Side-chain replacements in a nanobody designed against human PHLDB1

The target, from human Pleckstrin homology-like domain family B member 1 (PHLDB1): SKVCRGYLVKMGGKIKSWKKRWFVFDRLKRTLSYYVDKHETKLKGVIYFQAIEEVYYDHLRSAAKKRFFRFTMVTESPNPALTFCVKTHDRLYYMVAPSAEAMRIWMDVIVTGAE

The starting binder, a 127-residue nanobody: EVQLVESGGGLVQPGGSLRLSCAASGFDFDIFMMSWVRQAPGKGLEWIGRITTRGSTNYNPSLKSLVTISRDNSKNTLYLQMNSLRAEDTATYYCARDIVLVKNPKTGETTWYMDVWGQGTTVTVSS

This is the structural model for those sequences.
């Protein structure tokens, strides 16, 4: 698909708490953008495909991830099994899908976009 | 216990076809991308291709015309269809669960880390 839209819960950048954001994946623009809500009037951030360095399932990363992440999480993920991560050179994004079906869709589009 | 088990290998004549299966258990197969990888005798690992959770595929360009990857999420099974087989396709074939994509931002080159591998199934292409 060329565009994918939906809510994901993500860890905030400055204030470390889980926030619901409306994500827009756009294969033609090569961006993964997120907004306050589905009206897409207040942009909160943009992840460019070329900036993506890693995409992975959070709960399956090696024991070394504990040392990398010990100061980046204020609270545990509300659903660790449905949490995935996108790493850029300056930030690690944690996203939680609302369901297994949503997880399948978002992982598919993000990974194929970043490739 | 998380497990992948390949089957369907054997002896096949040049020009022949073969379908390999990979049975997954112990994890939610539906949410994982999967790869096929092979290793010819005395050679290194060669990536064949990957399939997304919803069935989109990406293949090694040198093998694209020879292979088709599919999956049946209701049966927790990954498939590799191989056609027009040649002696150089003799190898052990592995399925693997993809869990990390790493991309070099300067070159665009991607690397995949696979945490669970099957034991492999051997395909011999010989007259």
């Amino acid at each position: 698909s060329k565009v994918c839209r939906g809510y994901l819960v993500k860890m905030g950048g400055k204030i470390k708490s889980w926030k619901k954001r409306w994500f827009v994946f756009d294969r033609l623009k090569r961006t993964l953008s997120y907004y306050v809500d589905k009206h897409e009037t207040k942009l909160k951030g943009v992840i460019y495909f070329q900036a993506i360095e890693e995409v992975y399932y959070d709960h399956l990363r090696s024991a070394a991830k504990k040392r990398f992440f010990r100061f980046t999480m204020v609270t545990e993920s509300p659903n660790p099994a449905l949490t995935f991560c996108v790493k850029t050179h300056d930030r690690l994004y944690y996203m939680v899908a609302p369901s297994a079906e949503a997880m399948r869709i978002w992982m598919d589009v993000i990974v194929t976009g970043a490739e | 216990e998380v497990q992948l088990v390949e089957s369907g290998g054997g002896l096949v004549q040049p020009g022949g076809s073969l379908r390999l299966s990979c049975a997954a258990s112990g994890f939610d197969f539906d949410i994982f991308m999967m790869s096929w990888v092979r290793q010819a005798p005395g050679k290194g690992l060669e990536w064949i291709g990957r399939i997304t959770t919803r069935g989109s595929t990406n293949y090694n360009p040198s093998l694209k015309s020879l292979v088709t990857i599919s999956r049946d999420n209701s049966k927790n099974t990954l498939y590799l269809q191989m056609n027009s087989l040649r002696a150089e396709d003799t190898a052990t074939y592995y399925c693997a669960r993809d869990i990390v994509l790493v991309k070099n931002p300067k070159t665009g080159e991607t690397t995949w880390y696979m945490d669970v591998w099957g034991q492999g199934t051997t395909v011999t292409v010989s007259s």

The site on the target comprises a strand from Glu53 to Tyr57, a helix spanning Ala100 to Ala114, and nearby residues including His59 and Glu115. Numbering is sequential along each chain and follows no antibody scheme. Every structure and effect described here is computed, not measured.

The starting design is the current lead for step 1, M33F+R54K. Binder Met33 in CDR1 rests against target Asp108 and Val111, while Arg54 in CDR2 touches target Ile105 and Asp108, bonding to the latter through its backbone. The predicted effect of the pair is to reduce binding. The variant cannot be placed reliably on the target, so neither replacement can be singled out, and both are dropped.

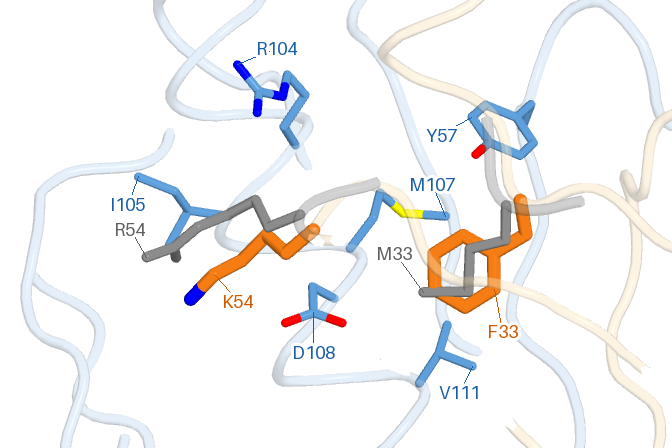
M33F+R54K is shown with old side chains in gray, new ones in orange, and target residues including Ile105, Asp108 and Val111 in blue. Here and below, any dashes link polar atoms that lie close in one sampled model; the discussion ignores those that don't recur across predictions.

Step 2 is I31E in CDR1, where the isoleucine lies against target Arg104 and its backbone hydrogen-bonds to target Tyr57. The replacement reads as a loss for predicted binding and is discarded. Its contacts are uncertain. Glutamate could in principle pair with the arginine, but losing a nonpolar side chain may cost more.

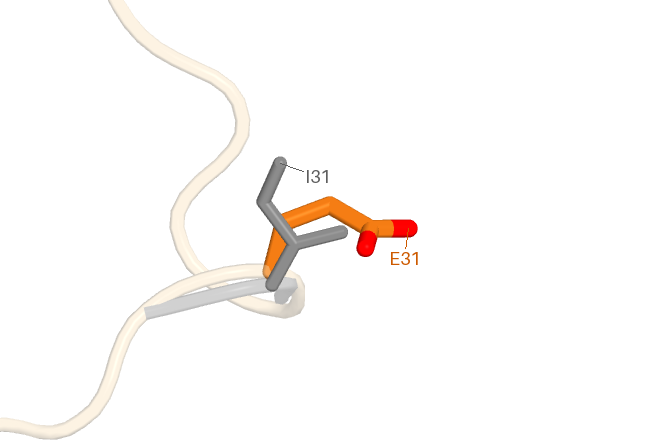
I31E is shown with the old binder laid onto the new pose and no target residue near enough to draw.

Step 3 combines T53Q+I99L. Binder Thr53 in CDR2 hydrogen-bonds to target Asp108 and the backbone of target Arg104. Ile99 in CDR3 pairs backbones with target Tyr57 and touches target Leu60. The predicted call is weaker binding, and the lead stands. No dependable arrangement emerges. Glutamine may be too long for the threonine's bonds, though the leucine could equally be responsible.

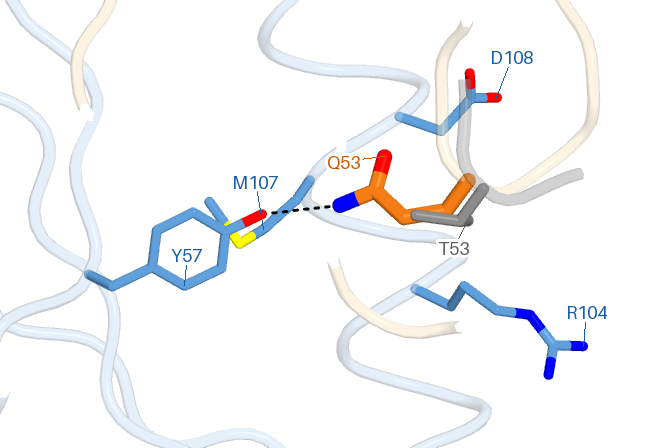
T53Q is shown with target Tyr57, Arg104, Met107 and Asp108.

Step 4 makes F32Y+M33W in CDR1. Binder Phe32 lies against target Tyr57 and Leu60, and Met33 against target Asp108 and Val111. With both replacements, the complex is expected to be far more stable, and this variant becomes the current lead. Tyr32 keeps the same partners. Trp33 spans target Val55, Tyr57, Met107 and Val111, hydrogen-bonds to target Asp108, and bonds through its backbone to Tyr57. Bridging strand and helix plausibly helps, but this step does not separate the two replacements.

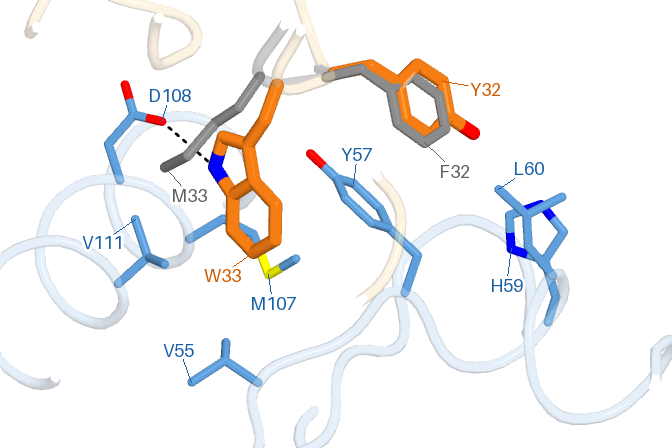
F32Y+M33W is shown with target Val55, Tyr57, Leu60, Met107, Asp108 and Val111.

Step 5, P105S, alters a CDR3 proline that only grazes target Glu53. Its modelled effect is to reduce binding sharply, so proline stays. The variant has no trustworthy placement, and so slight a contact does not explain the loss. Proline may instead hold the loop in shape.

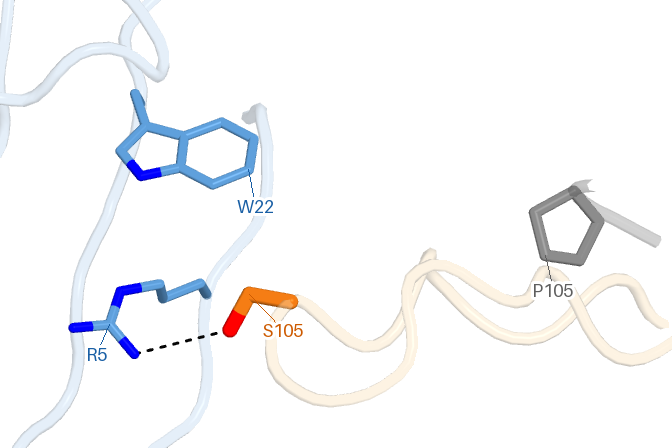
P105S is shown with the old binder laid onto the new pose, alongside target Arg5 and Trp22.

Step 6 is R97M at the base of CDR3, where the arginine makes marginal contact with target Leu60. This amounts to a large loss for predicted binding and is not kept. New contacts cannot be assigned. The arginine may support the binder's own loop structure, since its target contact accounts for little.

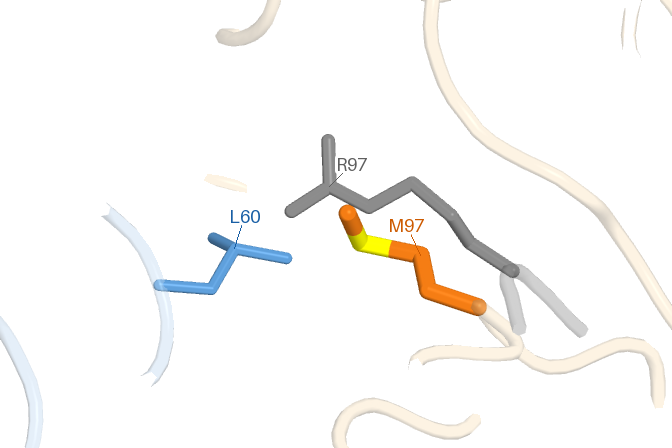
R97M is shown with target Leu60.

Step 7, D30R, reverses the charge of a CDR1 aspartate that forms a salt bridge with target Arg104. The computed verdict is much weaker binding, and aspartate remains. Although the variant's position is uncertain, a likely cause is that repulsion between two arginines replaces an attraction.

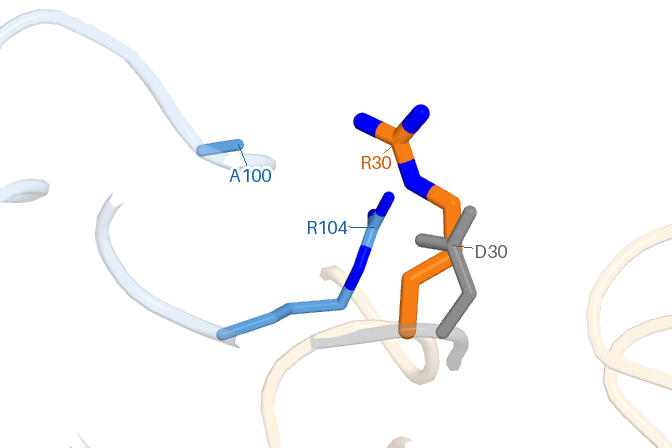
D30R is shown with target Ala100 and Arg104.

Step 8 is Y32I, at the CDR1 tyrosine resting on target Tyr57 and Leu60. If the binder acquires it, the complex is predicted to be far less stable, so the lead is unchanged. No reliable bound structure results. A short, branched side chain probably cannot reproduce the ring's reach and flat surface.

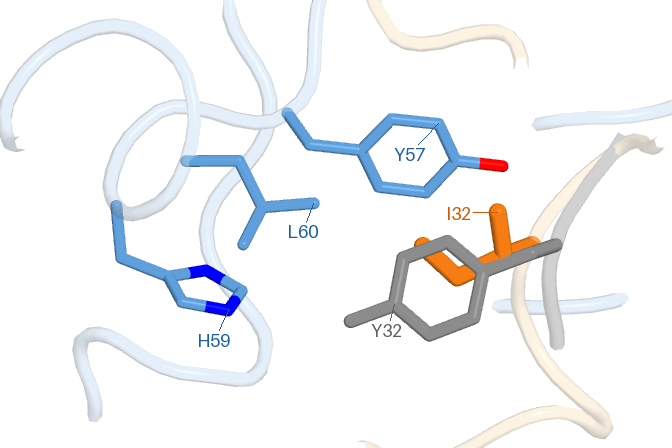
Y32I is shown with target Tyr57, His59 and Leu60.

Step 9 introduces L101E in CDR3. The leucine pairs backbones with target Val55 and touches target Val111 and Glu115. The replacement greatly reduces predicted binding and is dropped. Its contacts are unresolved, but a carboxylate would plausibly be ill suited between a nonpolar valine and another glutamate.

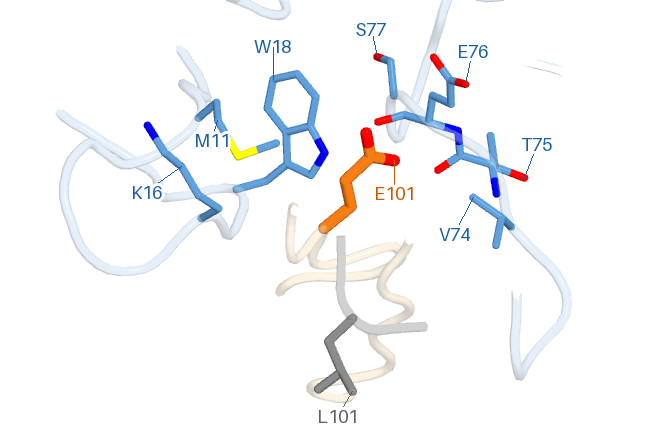
L101E is shown with the old binder laid onto the new pose, alongside target residues including Met11, Lys16, Trp18 and Glu76.

Step 10 tries L101W at the same leucine, beside target Val111 and Glu115. This is a large gain for modelled binding, and the variant becomes the current lead. Trp101 retains the backbone bond and both neighbours while extending its packing to target Glu54, Val55 and Ala114. The broad indole probably fills space between the strand and the helix end that leucine leaves open.

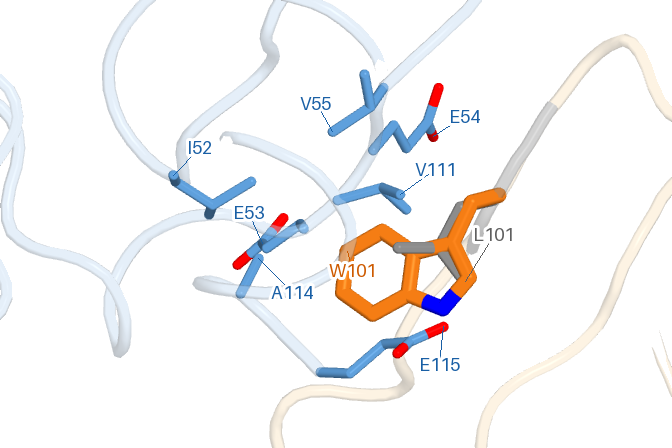
L101W is shown with target Glu54, Val55, Val111, Ala114 and Glu115.

Step 11 combines I31L+V100K. In the current lead, Ile31 touches target Ala100 and Arg104, and Val100 in CDR3 touches target Tyr56 and Arg61. The prediction is enhanced binding, and both are carried forward. Leu31 shifts to target Met103 while keeping its backbone bond to target Tyr57. Lys100 stays against target Tyr56 and forms a salt bridge with target Glu54. Either the charge pair or the altered nonpolar fit could supply the benefit.

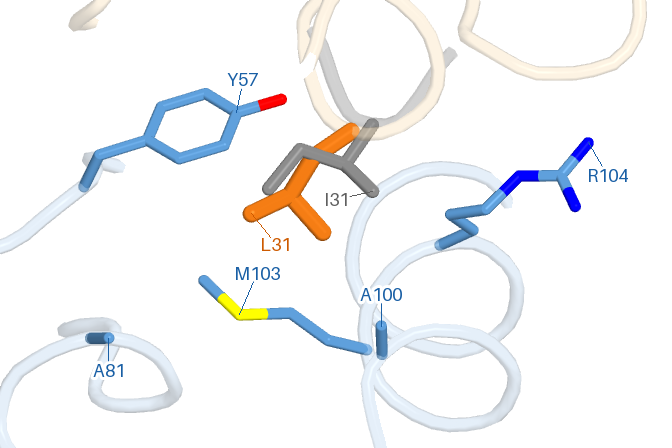
I31L is shown with target Tyr57, Ala81, Ala100, Met103 and Arg104.

Step 12, W33M, restores the starting residue where tryptophan contacts target Val55, Tyr57, Met107, Asp108 and Val111. With methionine, the complex is expected to be about as stable as before, and the lead keeps Trp33. Met33 lies against target Met107, Asp108 and Val111 and preserves the backbone bond to Tyr57. The indole thus appears dispensable in this background. That hints at a contribution from F32Y in step 4, although the binder has since changed elsewhere.

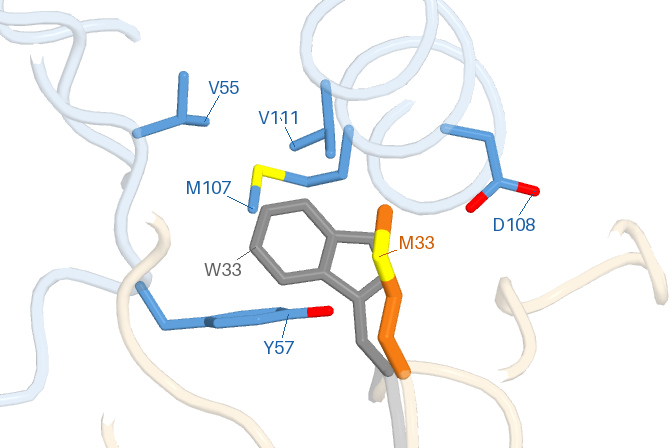
W33M is shown with target Val55, Tyr57, Met107, Asp108 and Val111.

Step 13 makes R50N+R54I in CDR2. Binder Arg50 forms a salt bridge with target Glu115, and Arg54 forms one with target Asp108 while touching target Ile105. Together the replacements cut predicted binding steeply, and neither is kept. Asn50 has no persistent partner, and Ile54 retains only the backbone bond to Asp108. Binder Trp33 loses its packing against target Val55, Tyr57 and Met107, though it and Leu31 gain other helix contacts. The lost salt bridges are a likely cause, with each arginine's share unknown.

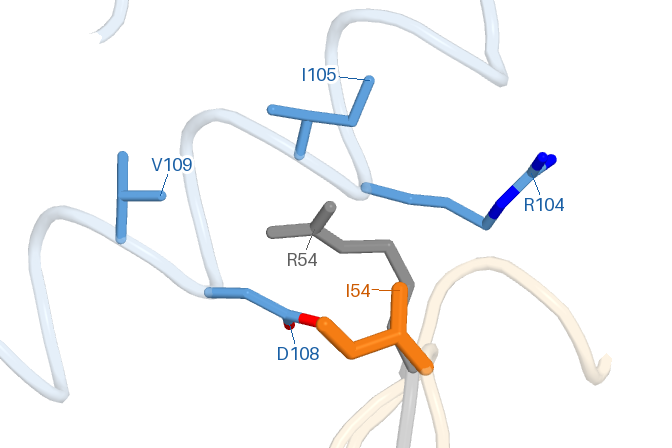
R54I is shown with target Arg104, Ile105, Asp108 and Val109.

Step 14 is Y32H, at a tyrosine that now lies against target Tyr57 and His59. The result is a large loss for computed binding, and tyrosine stays. His32 keeps Tyr57 but loses His59, and new contacts from binder Leu31, Thr52 and Trp101 do not compensate. As with isoleucine, the smaller side chain probably covers too little of this surface.

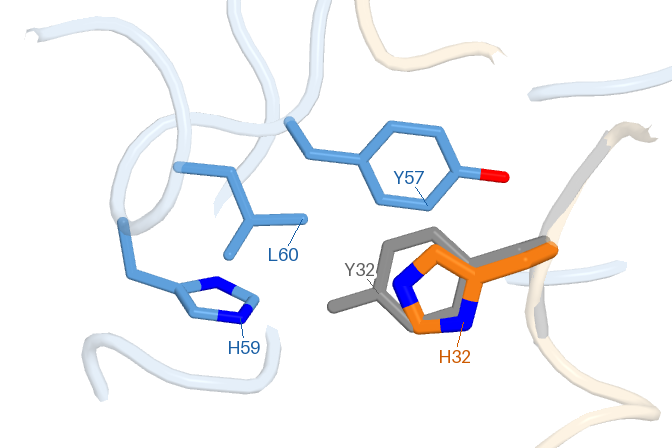
Y32H is shown with target Tyr57, His59 and Leu60.

The best design overall is the lead from step 11, which carries I31L+F32Y+M33W+V100K+L101W and is predicted to bind far better than the start.

Its sequence is: EVQLVESGGGLVQPGGSLRLSCAASGFDFDLYWMSWVRQAPGKGLEWIGRITTRGSTNYNPSLKSLVTISRDNSKNTLYLQMNSLRAEDTATYYCARDIKWVKNPKTGETTWYMDVWGQGTTVTVSS

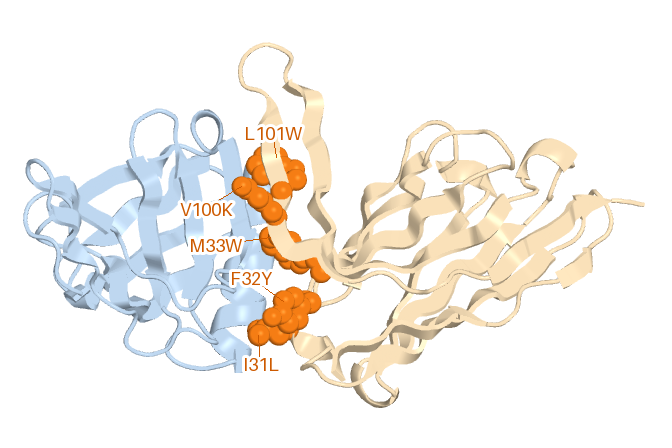
The whole final complex is shown with the target in pale blue, the binder in pale orange, and side chains that differ from the start as orange spheres.

The predictions favor a binder that covers the target's strand and helix together. CDR3 follows the strand, with binder positions 99, 101 and 103 pairing backbones with target Tyr57, Val55 and Glu53. Large aromatic side chains suit two binder positions: tryptophan at 101, the clearest individual gain, and tyrosine at 32. Position 33 accepts tryptophan or methionine against target Met107 and Val111. Leucine at 31 and lysine at 100 are favored as a pair.

Around this core, the predictions favor complementary charges, with binder Arg50 and Arg54 facing target Glu115 and Asp108, and binder Asp30 near target Arg104. They also support keeping binder Arg97 and Pro105 despite their slight contacts and, less certainly, Thr53 and Ile99. They argue against glutamate at binder position 31 or 101, arginine at 30, smaller side chains at 32, and removing both CDR2 arginines.